# A nanobody interface with the antitoxin HipB

## The starting design

The starting design is a 125-residue nanobody set against helices and neighbouring loops of antitoxin HipB from Gammaproteobacteria. All structures and binding effects described here come from computer prediction, not experiment.

Target sequence: MQITSAKMLANAVRDQRKAQKITQSDTAKLVGIKQTTVSAFENMPEGTKVDTLFKLLAALDLELHVQPRNSNTETQNSNQKWNEEW

Starting nanobody: QVQLVESGGGLVQAGGSLRLACIASGRSISSYHMAWFRQAPGKEREFVAAISRSGDFTYYGESVKGRFTISRDNAKNTVYLQMNRLKPEDTAVYFCAAREGAYAGIMDEEKIDFWGQGTQVTVSS

Modelled complex:
Amino acid sequence: MQITSAKMLANAVRDQRKAQKITQSDTAKLVGIKQTTVSAFENMPEGTKVDTLFKLLAALDLELHVQPRNSNTETQNSNQKWNEEW
Amino acid sequence: QVQLVESGGGLVQAGGSLRLACIASGRSISSYHMAWFRQAPGKEREFVAAISRSGDFTYYGESVKGRFTISRDNAKNTVYLQMNRLKPEDTAVYFCAAREGAYAGIMDEEKIDFWGQGTQVTVSS
């Protein structure tokens, strides 16, 4: 998934948390931040400190990869070849 | 597929100390978030302490914070629980737990993937 905005990042992180049925409170406790900080990130991520973001990623076993926006990741031939078998 | 075996339990007087060890076999604990839970007679199993896969984060239940310390030694495939200033209320069977999923799920016993068989800790007054 390519993420190009703070809102997209917040939605992706929240979706990962919800997919594992983990509460904002438990997420916050385990990495030493307040639940309201988790809520603020998920709803208004533009004001979140980078350090807070990395704590949230660590709590949810997520990592960031930085790539050029113009990479050709959409043309991975090996993935397309076997995905089209019937 | 990982087997977890706890040791170091026993009888100790109030105010004393014990160190529990959880030795893993079959797979390296470097792949898991690790935790200790305990179950007192007639009570539900409760979370005690957790340590993240990397060791960068630890978290403690409120009743043990400041008295218990969790640590991990991936080279020995072992997780420890140092228990100081023990109280009769700490009397329980202590279980080692491992989770493959996200660290934030470690406090929920229903999200634990592997359990040890437990070791008895009895604190006399």

Numbering runs sequentially along each chain, without an antibody scheme. The nanobody's CDR3 loop lies across a largely hydrophobic patch that includes target Ile22, Leu30, Ala59 and Leu60. Beside it, CDR2 aromatics cover the target's Lys29 to Val31 stretch, while binder His33 and Arg53 hold target Asp61. Each step makes substitutions in the reference, the best nanobody so far.

## The CDR3 tip and the CDR2 aromatics

Step 1 changes Tyr103 to His and Ala104 to Gly, giving a far poorer predicted binder. Both original residues form backbone hydrogen bonds with target Ala59, and Tyr103 rests against target Leu30. The variant has no reliable placement; smaller side chains and a more flexible backbone may loosen this loop.

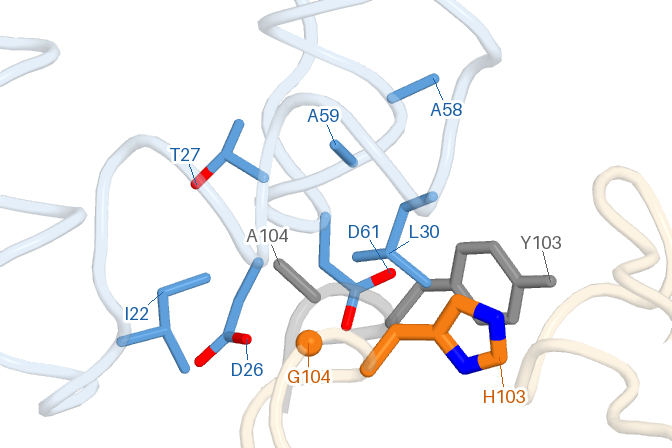
Tyr103 to His and Ala104 to Gly near target Leu30 and Ala59, with old side chains gray, new ones orange and target residues blue. The close-ups each come from a single predicted structure, whose polar contacts are dashed; a bond that most other predictions lack is treated as absent in the text.

Step 2, Tyr59 to Lys with Ile106 to Asn, is much less likely to bind, by the model. Both positions originally cover target Leu30, and Tyr59 also meets target Lys29. No dependable pose emerges, plausibly because polar replacements suit a leucine surface badly.

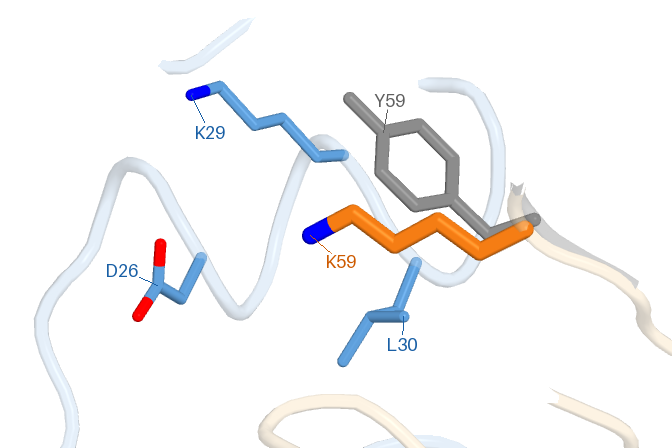
Tyr59 to Lys, overlaid on the reference pose, beside target Lys29 and Leu30.

In step 3, Arg53 to Ser and Tyr59 to Lys yield a much poorer predicted binder. Its position is uncertain, but serine cannot reproduce the salt bridge to target Asp61, and lysine could repel target Lys29.

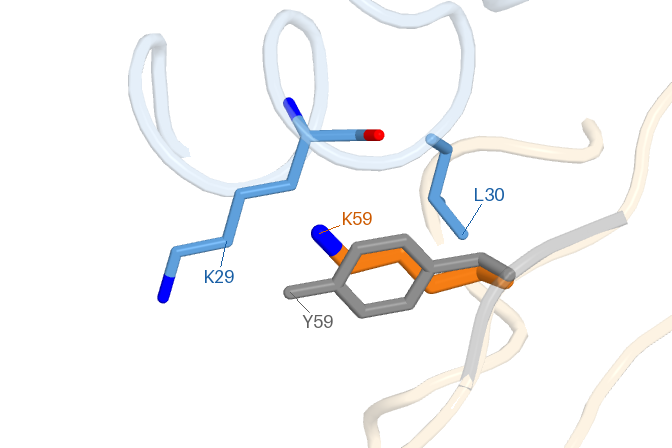
Tyr59 to Lys near target Lys29 and Leu30, superimposed on the reference pose.

Step 4 takes Ala104 to Lys and Gly105 to His, and binding becomes far less likely, by the model. Ala104 nestles among target Ile22, Thr27 and Ala59, while Gly105 grazes target Ile22 and Leu30. The variant cannot be placed with confidence, perhaps because there is little room here.

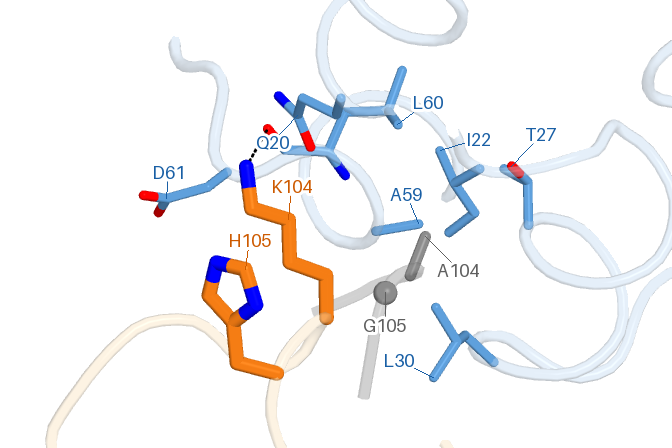
Ala104 to Lys and Gly105 to His among target Ile22, Thr27, Leu30 and Ala59.

With Phe57 to His and Tyr59 to Ser, step 5 is a far poorer predicted binder. Phe57 lies against target Val31, Lys55 and Ala58, continuing the surface Tyr59 covers. Shrinking this greasy cover may explain why no clear pose remains.

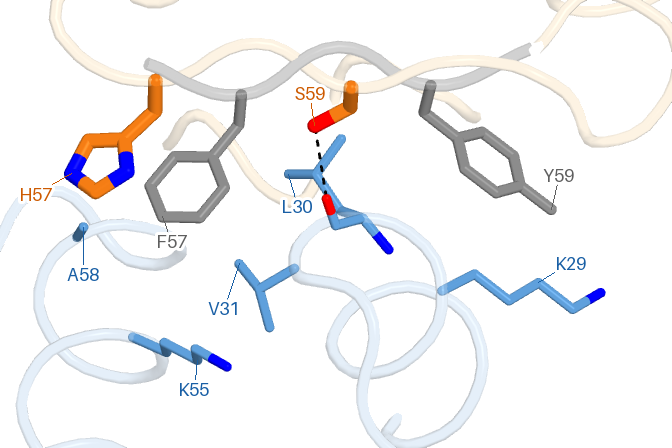
Phe57 to His and Tyr59 to Ser facing target Lys29, Leu30, Val31 and Ala58.

## The rim near Asp26 and the patch beside it

Step 6 changes Arg99 to Ser and Met107 to Lys, producing a better predicted binder. Met107 simply rests against target Asp26, Lys29 and Leu30; lysine keeps the Leu30 contact and forms a salt bridge with Asp26, despite the like charge of Lys29 nearby. Ser99 gives up arginine's hydrogen bond to target Gln20, and binder Lys111 loses its packing against target Lys21. The salt bridge may outweigh these losses, although neither substitution is tested alone. Both carry forward into the new reference.

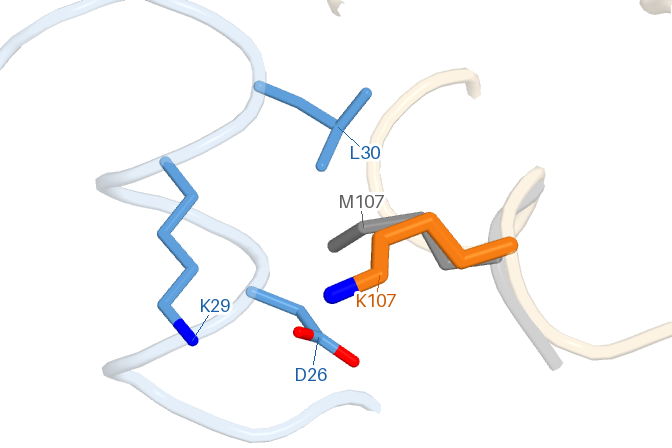
Met107 to Lys beside target Asp26, Lys29 and Leu30.

Step 7 pairs Gly105 to Leu with Lys107 to Gly and is far less likely to bind, by the model. The pose is unresolved. Glycine cannot bridge to target Asp26, and leucine may crowd target Ile22, which Gly105 only skims.

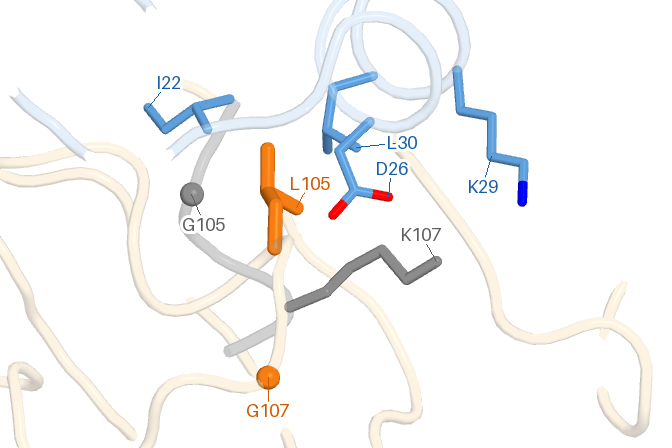
Gly105 to Leu and Lys107 to Gly, laid onto the reference pose, near target Ile22 and Asp26.

Tyr59 to Leu and Ala102 to Gly make step 8 a much poorer predicted binder, with no trustworthy pose. Leucine is hydrophobic but lacks tyrosine's broad face for target Lys29 and Leu30. Glycine removes a methyl group at a position touching target Leu60 and Asp61. Either loss could matter.

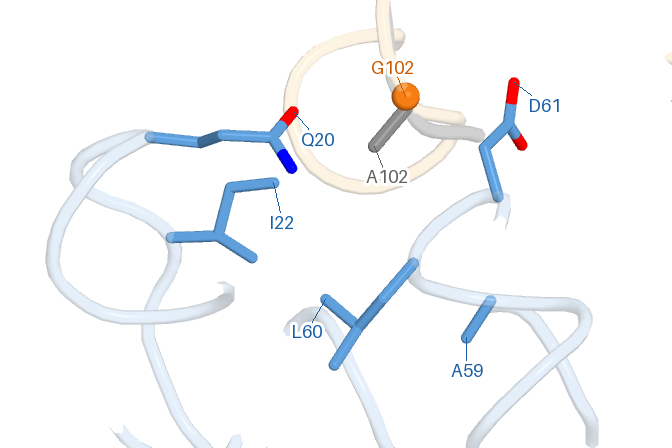
Ala102 to Gly, overlaid on the reference pose, near target Gln20, Leu60 and Asp61.

In step 9, Tyr103 to Arg and Lys107 to Tyr leave the design far less likely to bind, by the model. Its placement is unreliable. The pair puts a charge where a ring covered target Leu30 and removes the one facing target Asp26, probably mismatching both sites.

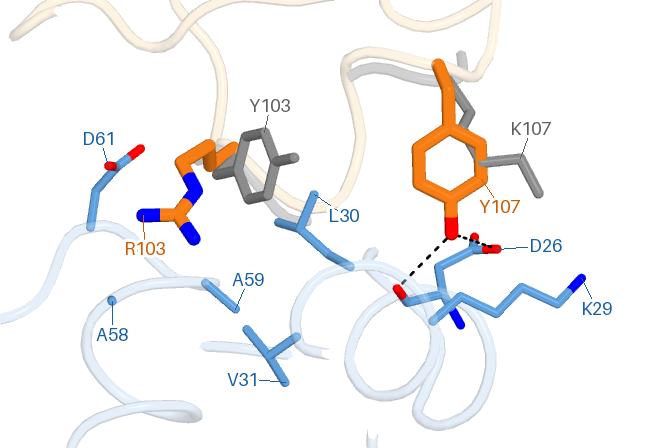
Tyr103 to Arg and Lys107 to Tyr near target Asp26, Leu30 and Ala59.

Step 10, Gly101 to Leu with Ile106 to Phe, gives a far poorer predicted binder. Gly101 brushes target Asp61, and Ile106 sits against target Leu30. Added bulk could disturb either spot, but without a firm pose this remains a guess.

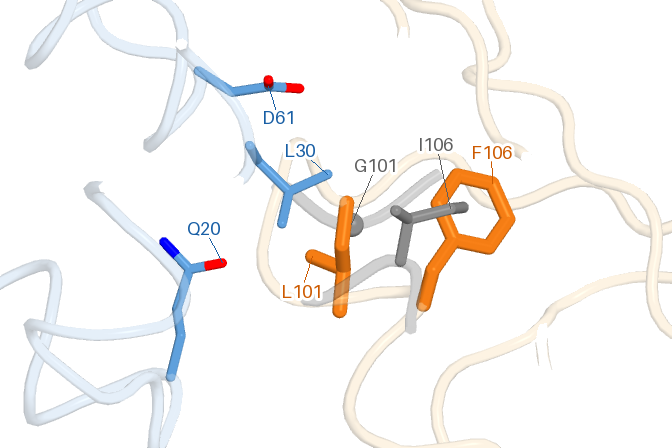
Gly101 to Leu and Ile106 to Phe, superimposed on the reference pose, with target Leu30 and Asp61.

Step 11 substitutes Phe57 to Val and Ala104 to His, and the model makes binding much less likely. No settled arrangement appears. Valine may fall short of target Val31 and Ala58, while histidine may overfill the niche beside target Ile22 and Thr27.

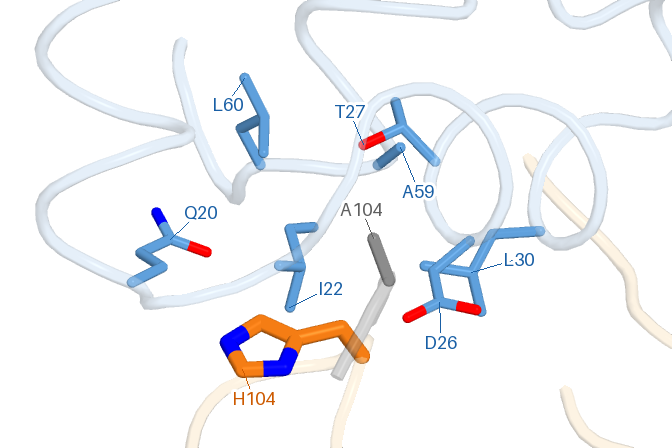
Ala104 to His among target Ile22, Thr27 and Ala59.

Ile106 to Leu and Lys111 to Glu, in step 12, make a far poorer predicted binder with an uncertain pose. The first only reshapes a side chain against target Leu30; the second reverses a charge lightly touching target Gln20, Lys21 and Ile22. These contacts do not explain so large a drop.

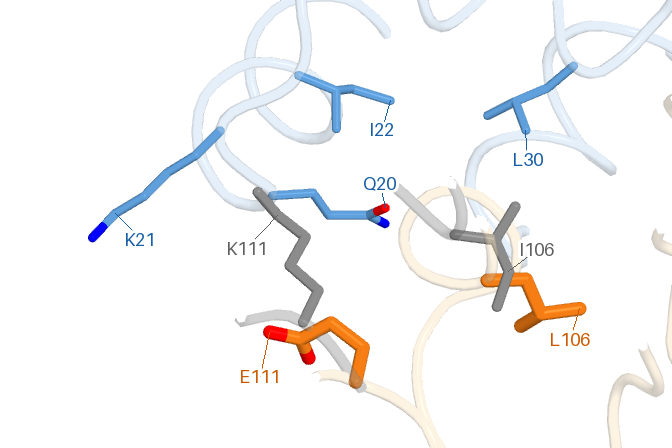
Ile106 to Leu and Lys111 to Glu near target Gln20, Lys21, Ile22 and Leu30.

## Around Asp61 and across to Leu30

Step 13 changes Arg53 to Lys and Tyr103 to Trp, and the design is more likely to bind, by the model. Lys53 preserves the salt bridge to target Asp61. Trp103 keeps tyrosine's Leu30 contact and backbone hydrogen bonds to Ala59 and Asp61 on the target. It also lies against Ala59 and adds a hydrogen bond to the Leu30 backbone, while binder Ala102 loses its backbone bond to target Gln20. The indole, a broad ring with a hydrogen bond donor, plausibly helps, though its effect is not isolated. This variant becomes the reference.

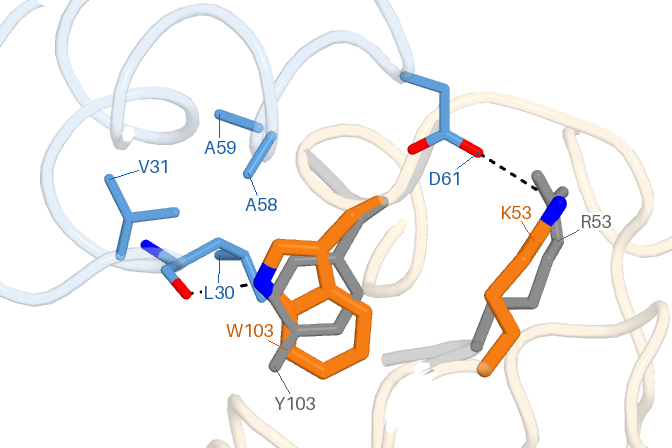
Arg53 to Lys and Tyr103 to Trp with target Leu30, Ala59 and Asp61.

Step 14 brings His33 to Asn and Asp56 to Gly, and the result is a much poorer predicted binder. His33 leans on target Asp61 and hydrogen-bonds to it, whereas Asn33 hardly reaches it. Position 56 has no consistent target contact either way, and binder Ala102 regains its bond to target Gln20. The weakened hold on Asp61 is the likelier cause, although glycine could also loosen CDR2.

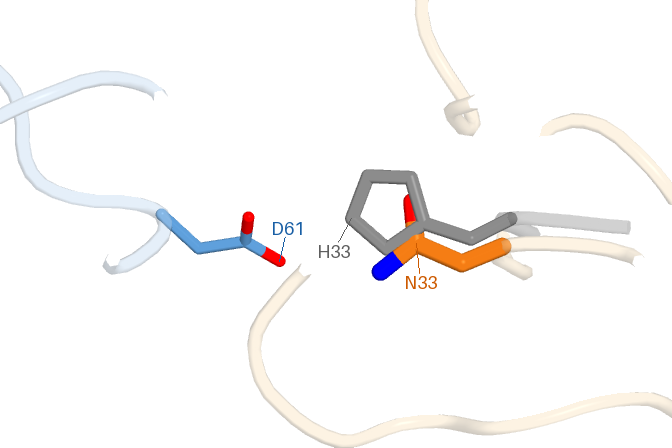
His33 to Asn beside target Asp61.

With Gly101 to His and Lys111 to Gln, step 15 is far less likely to bind, by the model. His101, like glycine, only grazes target Asp61. Gln111 loses lysine's hydrogen bond to the target Lys21 backbone and merely brushes target Gln20. Binder Ala104 also loses contact with target Thr27, suggesting that CDR3 sits less snugly.

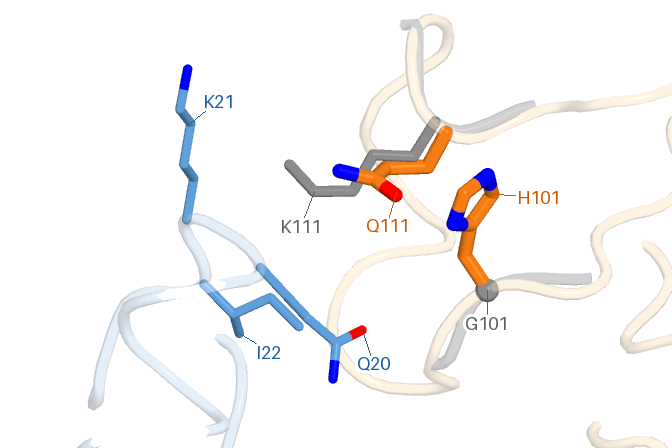
Gly101 to His and Lys111 to Gln, with target Gln20, Lys21 and Ile22.

Step 16, Tyr59 to Val with Ala102 to Ser, is a far poorer predicted binder and lacks a credible pose. Valine offers less cover for target Lys29 and Leu30, and serine's hydroxyl may be unwelcome beside target Leu60.

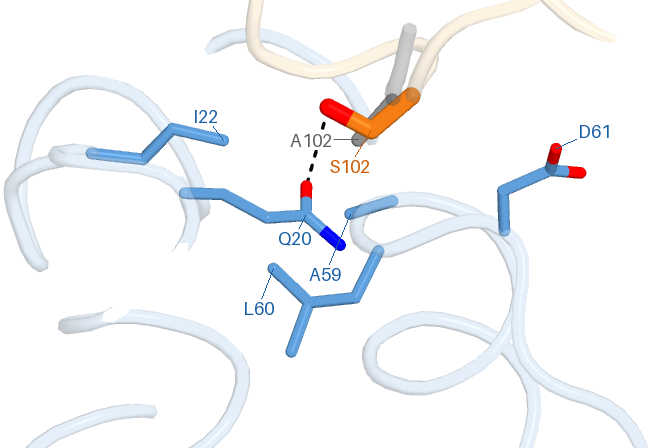
Ala102 to Ser near target Leu60 and Asp61.

In step 17, Phe57 to Trp and Tyr59 to Pro make binding much less likely, by the model. The variant has no assured placement. Tryptophan may fit target Val31 and Ala58 less well, while proline removes the ring over target Lys29 and Leu30 and could distort the binder's backbone.

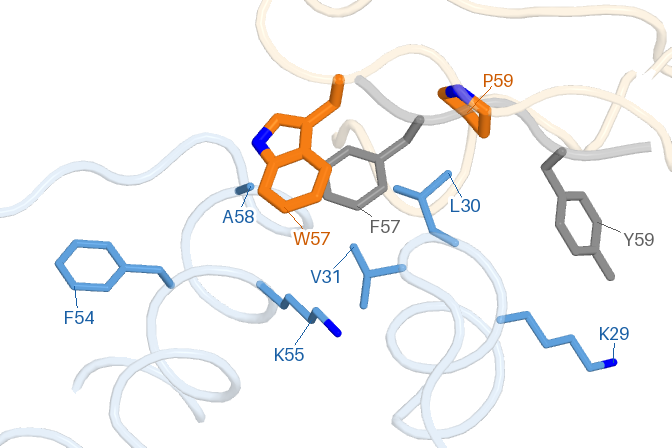
Phe57 to Trp and Tyr59 to Pro facing target Lys29, Leu30, Val31 and Ala58.

## What HipB asks of a binder

The best design is that of step 13, a better predicted binder than the start, with a confidently modelled interface. It carries Arg53 to Lys, Arg99 to Ser, Tyr103 to Trp and Met107 to Lys.

Final nanobody: QVQLVESGGGLVQAGGSLRLACIASGRSISSYHMAWFRQAPGKEREFVAAISKSGDFTYYGESVKGRFTISRDNAKNTVYLQMNRLKPEDTAVYFCAASEGAWAGIKDEEKIDFWGQGTQVTVSS

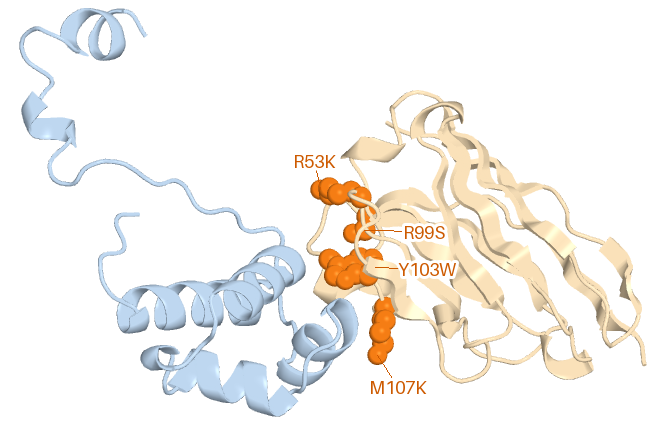
The final complex, with the target pale blue, the binder pale orange and side chains that differ from the start as orange spheres.

Because substitutions come in pairs, preferences at single positions are inferences. The predictions favor hydrophobic cover over target Leu30 and Val31, supplied by binder Phe57, Tyr59, Ile106 and a large aromatic at 103, with tryptophan in the best design. Every variant replacing Tyr59 is a far poorer predicted binder. They also favor small residues in CDR3: alanine at 102 and 104 and glycine at 101 and 105, with the backbone of 103 and 104 bonded to target Ala59.

Around this centre, the predictions favor His33 and a positive side chain at 53 for target Asp61, lysine at 107 for target Asp26, and Lys111 for the target Lys21 backbone. The hydrogen bonds to target Gln20 appear dispensable. They disfavor bulk at the small CDR3 positions, charged or small polar replacements for the hydrophobic cover, and loss of the hold on either aspartate.